The binding site on this WYL domain-containing protein from Aeromonas poses a problem of mixed chemistry. Acidic and basic side chains lie close together among serines and aromatic rings, so an antibody Fv must satisfy opposite charges within a small area.

Target: MDVLAAICRAIHTKHPVAIRYHSMSSGKSERVIVPFTLIDTGLRWHVRDFDRKSSEFRDFVIMRIEALTLLDEDLKANERPDKDIQWTASLS

Starting Fv: VH: EVQLQQSGAELVKPGASVKLSCKASGYIDDDDPMHWVKQRPGRGLEWIGRIYPDDGDTKYNEKFKSKATLTVDKPSSTAYMQLSSLTSEDSAVYYCAREKVDDSISLDYWGQGTTLTVSS VL: QAVVTQESALTTSPGETVTLTCRSSTGAVTTDNYANWVQEKPDHLFTGLIGGTSNRIPGVPARFSGSLIGNKAALTITGAQTEDEAIYFCALKFNAFYVFGGGTKLTVL

Predicted complex (target, then binder):
């Protein structure tokens, strides 16, 4: 499955996504993210999400996502984009 | 065993910049962020920001956004904090602290602190 | 911004059980705040004790425990020792941000 297309589907349907993410030094890690937008940083596409592993909003490089599974789970209150302090501050 | 070794004390003039370092040794996961904390006498601890060594992703306390810049040199396992436009309010002890994300989200290892004195 | 509040000072005796608390101005402290407890001893020696509310960091003596009590995070020292005389900070995580309490000076007499 195309990772970009799956991320777009997860954003649209508001589903958490289990991913395998490639770290440069520690190898691959598994985590659940709640994606809510795509970001073009000039050189690489990123997904902006809530990362359940670190319990914070983060941007991940889409090219480093190696596997992806949409989860049929509800979002938690703290995982919604209006709870991203950095995102909320930029709107006010 | 993880150890965080910070750079030595700094005496600088107002208006200057300084770059503080925090070298990590032992087991280091580049997806465990490094945090920076300011301590002034009688004022407790203020969180400055954190950086992920893996991709250089940073977040800052709003108070410090225009003051501090966090970077990492991955080959040397060294985190840096640059403080700009120094004033006497920047005189403090600065700490780095590692957050272990995997198990408990713990600030488990702390550097010994770097004393910064800003004096004319 | 959240304000995190701790007792300024507490006094205990060797062998006694003492509990330090950590309150948030934003509401009840929950496991989503991943409460941390950090000990400061003389010469600016900082040591992590507890992370994620209740997880003892490896190497920390078993007399230190973390919990939620009511709407607060709590650090309990069961059988305090004279070397436990220190300043104890709590830190609460709000997304990526940590907010530290003012610290509790524990005196063991």
């Amino acid at each position: 499955m195309d990772v970009l297309a799956a991320i777009c589907r997860a954003i649209h349907t508001k589903h958490p996504v289990a991913i395998r993410y490639h770290s440069m030094s520690s190898g691959k890690s598994e985590r659940v993210i709640v994606p809510f937008t795509l970001i073009d940083t000039g050189l690489r596409w990123h997904v902006r999400d809530f990362d359940r592993k670190s319990s914070e909003f983060r941007d991940f490089v889409i090219m480093r996502i190696e596997a992806l599974t949409l989860l049929d789970e509800d979002l938690k209150a703290n995982e919604r984009p209006d709870k991203d302090i950095q995102w909320t501050a930029s709107l006010s | 065993e993880v150890q965080l070794q910070q750079s030595g004390a700094e005496l600088v003039k107002p208006g200057a910049s300084v770059k503080l370092s925090c070298k990590a040794s032992g087991y280091i996961d580049d997806d465990d962020p490094m945090h920076w904390v300011k301590q002034r006498p009688g004022r407790g601890l203020e969180w400055i920001g954190r950086i992920y060594p893996d991709d250089g992703d940073t977040k800052y306390n709003e108070k410090f956004k225009s003051k501090a810049t966090l970077t990492v040199d991955k080959p040397s396992s060294t985190a840096y904090m640059q403080l700009s436009s120094l004033t006497s309010e920047d005189s403090a002890v600065y700490y780095c602290a590692r957050e272990k994300v995997d198990d408990s989200i713990s600030l488990d290892y702390w550097g010994q602190g770097t004393t910064l004195t800003v004096s004319s | 911004q959240a304000v995190v509040t701790q007792e300024s000072a507490l006094t205990t005796s060797p062998g006694e059980t003492v509990t330090l608390t950590c309150r948030s101005s934003t509401g009840a402290v929950t496991t989503d705040n991943y409460a941390n407890w950090v000990q400061e001893k003389p010469d600016h020696l900082f040591t992590g004790l507890i992370g994620g509310t209740s997880n003892r960091i490896p190497g920390v003596p078993a007399r230190f425990s973390g919990s939620l009590i009511g709407n607060k995070a709590a650090l309990t020292i069961t059988g305090a020792q004279t070397e436990d005389e220190a300043i104890y900070f709590c830190a609460l995580k709000f997304n990526a941000f940590y907010v530290f309490g003012g610290g509790t000076k524990l005196t063991v007499l």

Numbering is sequential along each chain. Binder residues are labelled heavy-chain or light-chain; the rest belong to the target. All structures and binding outcomes here are computed, and none has been tested experimentally. Each variant is compared with the template, the best design so far.

## Variant 1

Heavy-chain Asp103, in CDR-H3, has no steady target contact. Is Asp103Gly bad news for binding?

Prediction: No, neither good nor bad. Glycine makes no steady contact either, so the side chain seems dispensable. The template stands.

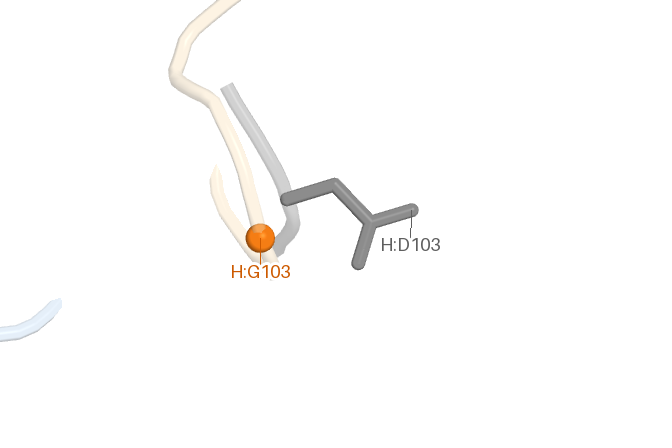
Heavy-chain Asp103Gly, with the old side chain gray and the new residue orange; target residues, blue in close-ups, are too distant to appear. Dashes in these pictures mark polar contacts in a single prediction; only those that persist from model to model count as bonds in the text.

## Variant 2

Heavy-chain Tyr52 hydrogen-bonds to Glu56 and rests against it and Arg58. Heavy-chain Val101 touches Lys53 and Ser54, and light-chain Asn95 touches Glu56 and Phe57. Should heavy-chain Tyr52Gln + heavy-chain Val101Asn + light-chain Asn95Asp be prioritized?

Prediction: No; binding falls sharply, and the set is dropped. No reliable complex emerges. Losing a ring or placing an acid beside Glu56 could hurt, but the changes cannot be separated.

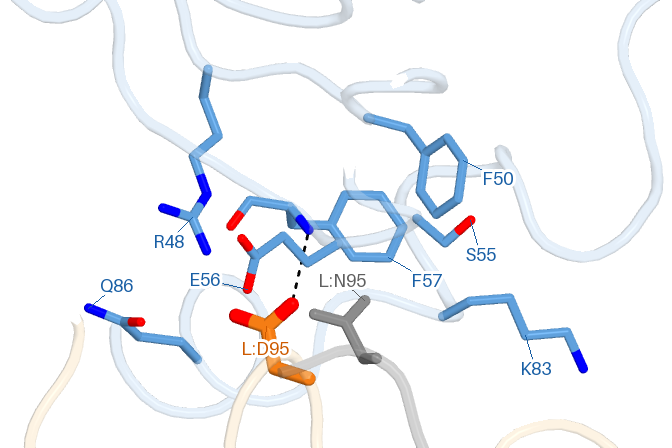
Light-chain Asn95Asp near Phe50, Glu56, Phe57 and Lys83.

## Variant 3

Heavy-chain Asp54, in CDR-H2, touches Ser23, hydrogen-bonds to the Met24 backbone and forms a salt bridge with Arg64. Does Asp54Gln raise binding?

Prediction: It does, and this becomes the template. Glutamine lies against Tyr21 and hydrogen-bonds to Arg58 and the His22 backbone, while its own backbone bonds to Arg64. Heavy-chain Asp30 and Asp55 also gain hydrogen bonds. A longer amide, able to donate as well as accept, apparently outweighs the lost salt bridge.

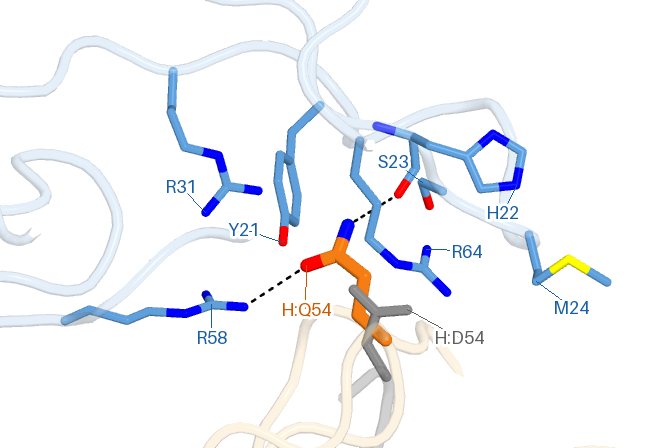
Heavy-chain Asp54Gln with Tyr21, His22, Arg58 and Arg64.

## Variant 4

Heavy-chain Ile105, in CDR-H3, rests against Ser54. Is Ile105Glu bad news?

Prediction: Yes, very bad for binding, and it is discarded. The Fv finds no dependable placement. Even with Lys53 nearby, burying a carboxylate in place of a hydrocarbon may cost too much.

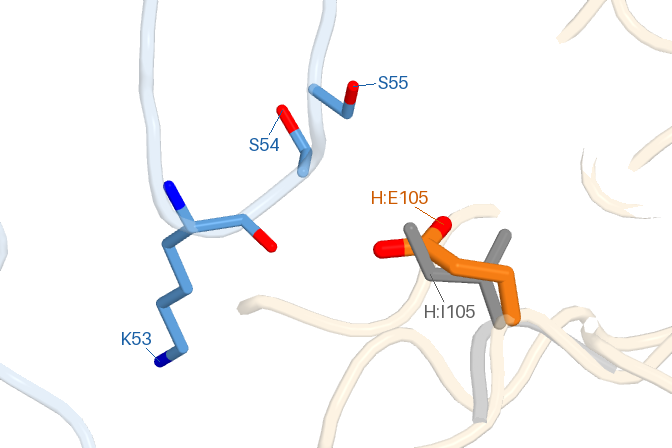
Heavy-chain Ile105Glu overlaid on the template's pose, with Lys53, Ser54 and Ser55.

## Variant 5

Heavy-chain Tyr52 now hydrogen-bonds to Ser54 and Glu56 while lying against Glu56 and Arg58. Does Tyr52Pro deserve priority?

Prediction: No; binding drops steeply, so tyrosine stays. The modelled arrangement is too uncertain to read. Proline lacks both the aromatic face and the hydroxyl, and may also distort CDR-H2.

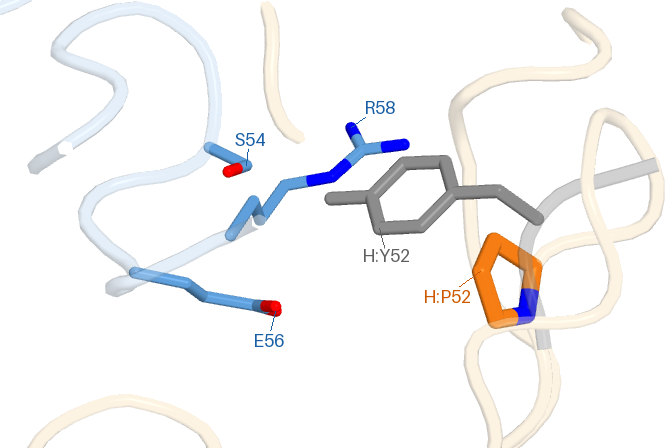
Heavy-chain Tyr52Pro with Ser54, Glu56 and Arg58.

## Variant 6

Light-chain Asn95, in CDR-L3, touches Glu56 and Phe57 and hydrogen-bonds to the Phe57 backbone. Does Asn95Phe raise binding?

Prediction: It does, and it is carried forward. The ring keeps both neighbours and reaches Phe50, Asn78, Lys83 and Trp87. Filling this aromatic-rich pocket probably repays the loss of its hydrogen bond and of one from light-chain Lys93.

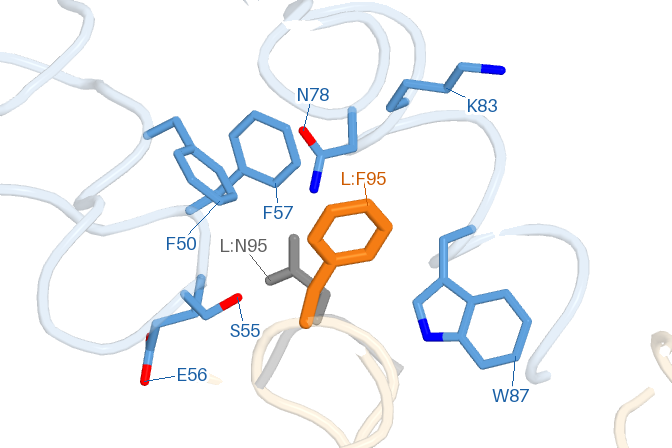
Light-chain Asn95Phe among Phe50, Phe57, Lys83 and Trp87.

## Variant 7

Light-chain Phe97 leans on Leu91. Is Phe97Tyr bad news?

Prediction: No, binding is about the same, and phenylalanine remains. Tyrosine retains Leu91 and adds a hydrogen bond to Thr88, which may merely replace one to water.

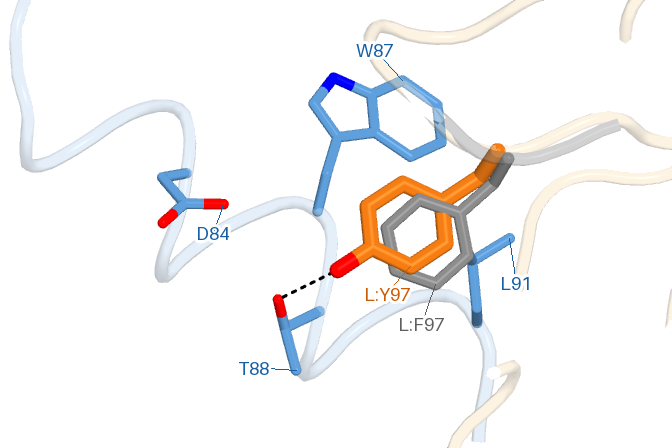
Light-chain Phe97Tyr with Thr88 and Leu91.

## Variant 8

Heavy-chain Asp29, in CDR-H1, hydrogen-bonds to Ser25. Should Asp29Asn be prioritized?

Prediction: No particular reason; binding holds level, and the template stands. Asparagine simply touches Ser25, while the heavy-chain Ile28 backbone picks up a bond to that serine and light-chain Lys93 regains one to the Ser54 backbone. The charge appears unnecessary.

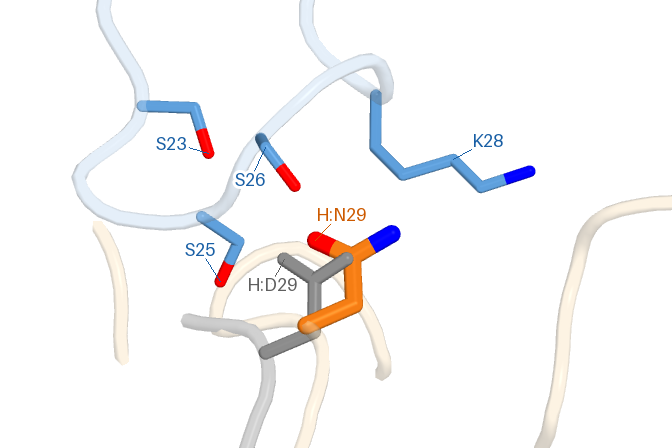
Heavy-chain Asp29Asn with Ser23, Ser25, Ser26 and Lys28.

## Variant 9

Light-chain Phe97 still has Leu91 as its partner. Does Phe97Leu raise binding?

Prediction: It doesn't; binding is flat, and the change is not kept. Leucine also meets Leu91, suggesting that this contact needs no ring.

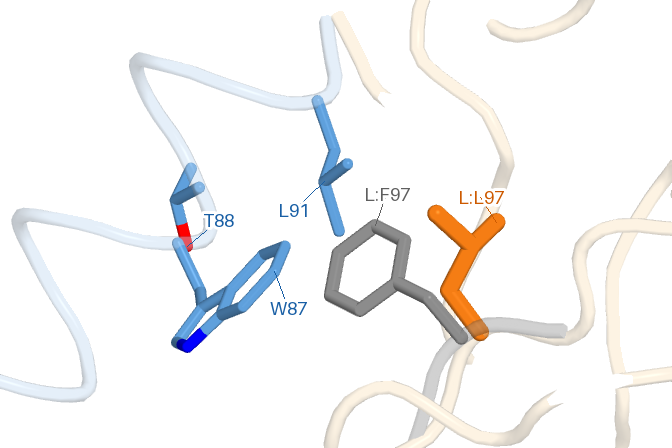
Light-chain Phe97Leu with Trp87, Thr88 and Leu91.

## Variant 10

Heavy-chain Tyr52 engages Ser54, Glu56 and Arg58. Is Tyr52Lys bad news?

Prediction: Yes, binding is far weaker, and tyrosine is retained. No trustworthy complex results. Lysine could in principle pair with Glu56, but it brings positive charge near Arg58 and offers no flat face to pack.

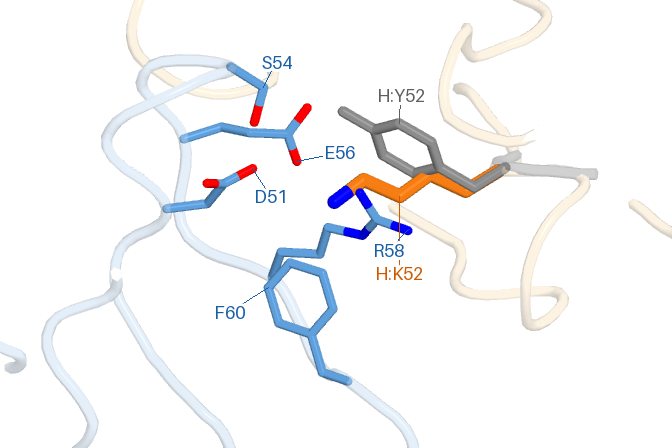
Heavy-chain Tyr52Lys overlaid on the template's pose, with Ser54, Glu56 and Arg58.

## Variant 11

Heavy-chain Tyr52 supplies both hydrogen bonds and packing around Glu56. Should Tyr52Asn be prioritized?

Prediction: No; binding falls, and the template stands. Asparagine only grazes Arg58, and heavy-chain Gln54 loses its bonds to His22 and Arg58. The amide is probably too short to replace a ring that also seems to steady its neighbours.

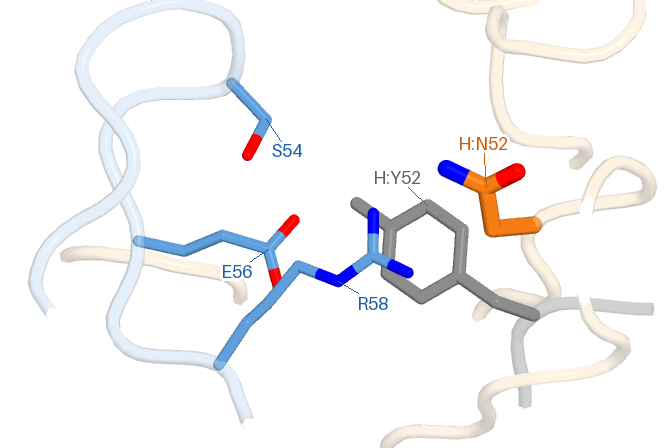
Heavy-chain Tyr52Asn with Ser54, Glu56 and Arg58.

## Variant 12

Light-chain Phe95 sits among Phe50, Glu56, Phe57, Asn78, Lys83 and Trp87. Does Phe95Tyr raise binding?

Prediction: It doesn't; binding is essentially unchanged, so phenylalanine stays. Tyrosine keeps the same partners and adds a hydrogen bond to the Asn78 backbone. The shared ring likely does the work.

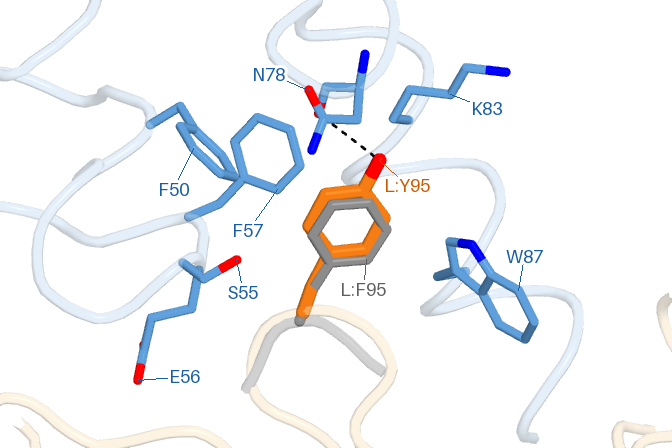
Light-chain Phe95Tyr with Phe50, Phe57, Asn78 and Trp87.

## Variant 13

Light-chain Phe95 spans the pocket from Phe57 to Trp87. Is Phe95Met bad news?

Prediction: Yes, binding weakens, and it is set aside. Methionine reaches only Phe50 and Phe57, and heavy-chain Glu62 loses touch with Ser92. Hydrophobicity alone seems insufficient without a ring's breadth.

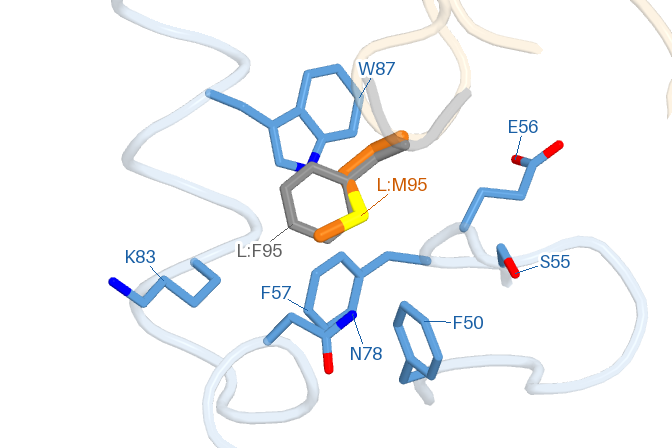
Light-chain Phe95Met with Phe50, Phe57, Lys83 and Trp87.

## Variant 14

Light-chain Thr26 rests on Trp87, light-chain Asp32 brushes Asn78, and light-chain Lys93 only skims Ser54, Ser55 and Glu56. Should light-chain Thr26Tyr + Asp32Glu + Lys93Arg be prioritized?

Prediction: Yes; binding rises, and all are carried forward. In the light chain, Tyr26 keeps Trp87, Glu32 still hardly meets Asn78, and Arg93 forms a salt bridge with Glu56 and hydrogen-bonds to the Ser54 and Ser55 backbones. Heavy-chain Asp57 no longer crowds the like-charged Glu56. Arginine's broad array of donors is a plausible cause, but no change is tested alone.

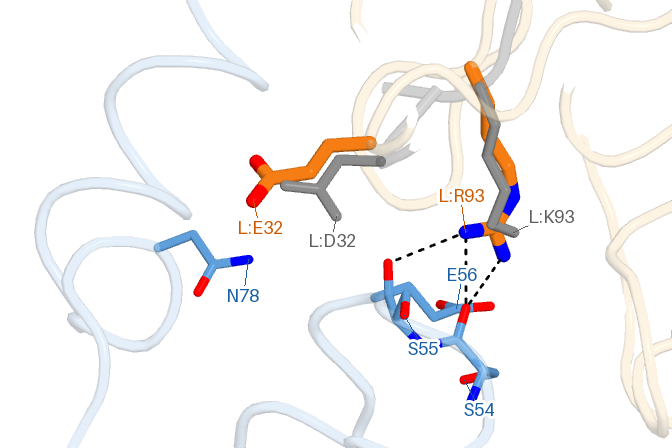
Light-chain Lys93Arg + Asp32Glu with Ser54, Ser55, Glu56 and Asn78.

## Variant 15

Heavy-chain Asp29 now just brushes the loop around Ser25. Light-chain Tyr34 touches and hydrogen-bonds to Ser55, and light-chain Phe97 meets Leu91. Does heavy-chain Asp29Trp + light-chain Tyr34Trp + light-chain Phe97His raise binding?

Prediction: It doesn't; it lowers it greatly, and the set is rejected. Both light-chain replacements keep their partners, while heavy-chain Trp29 has no steady one. Arg58 loses its bonds to heavy-chain Asp31 and Gln54, pairs with heavy-chain Asp57 and lies close to the like-charged heavy-chain Arg50. Added bulk may disturb this network, though the culprit is unclear.

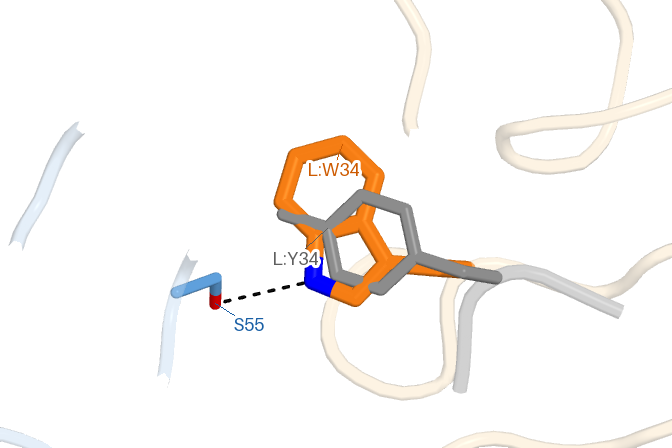
Light-chain Tyr34Trp beside Ser55.

## Variant 16

Light-chain Phe97 rests on Leu91. Is Phe97His alone bad news?

Prediction: No, neither good nor bad for binding, and the template stands. Histidine keeps Leu91, which light-chain Tyr26 now also touches. The previous loss therefore probably involves one or both tryptophans.

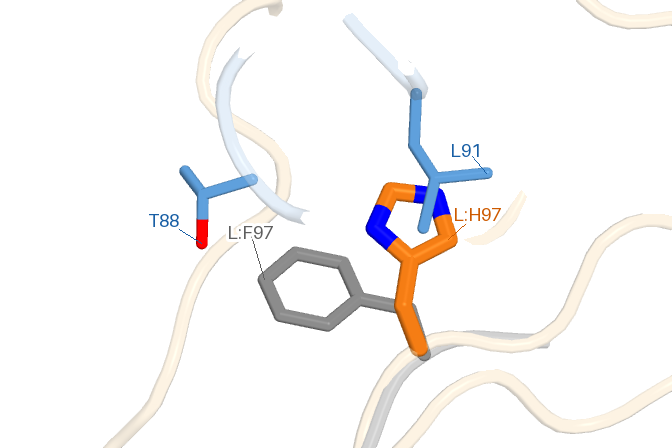
Light-chain Phe97His with Thr88 and Leu91.

## What the target favors

The best design is variant 14, carrying heavy-chain Asp54Gln and light-chain Thr26Tyr + Asp32Glu + Lys93Arg + Asn95Phe. It is predicted to bind far better than the starting Fv, with moderate confidence in the interface.

Final Fv: VH: EVQLQQSGAELVKPGASVKLSCKASGYIDDDDPMHWVKQRPGRGLEWIGRIYPQDGDTKYNEKFKSKATLTVDKPSSTAYMQLSSLTSEDSAVYYCAREKVDDSISLDYWGQGTTLTVSS VL: QAVVTQESALTTSPGETVTLTCRSSYGAVTTENYANWVQEKPDHLFTGLIGGTSNRIPGVPARFSGSLIGNKAALTITGAQTEDEAIYFCALRFFAFYVFGGGTKLTVL

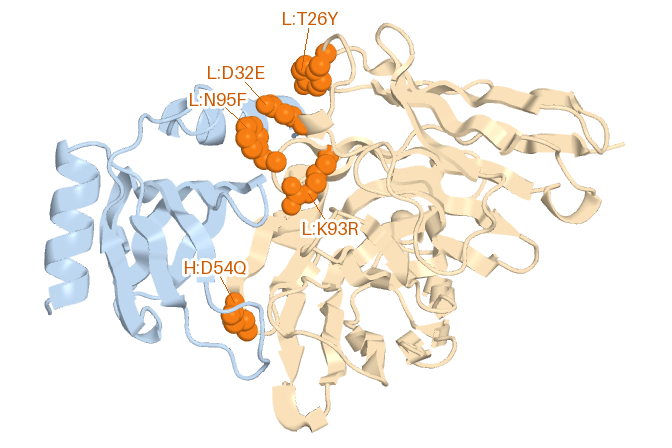
The final complex, target pale blue and binder pale orange, with side chains changed from the start as orange spheres.

The predictions favor two aromatic anchors: tyrosine at heavy-chain 52, against Glu56 and Arg58, and phenylalanine or tyrosine at light-chain 95, among Phe50, Phe57 and Trp87. They also favor glutamine over aspartate at heavy-chain 54, reaching Tyr21, His22 and Arg58.

Around these, the modelled charges are complementary. Heavy-chain Asp31 faces Arg31, Lys53 and Arg58, while heavy-chain Arg50 and light-chain Arg93 meet Glu56, although their individual contributions are not isolated. Light-chain 97 accepts varied side chains against Leu91, and heavy-chain 29 and 103 tolerate asparagine and glycine, respectively.

The predictions argue against removing either anchor ring, putting an acid in place of heavy-chain Ile105, or introducing tryptophans together at heavy-chain 29 and light-chain 34.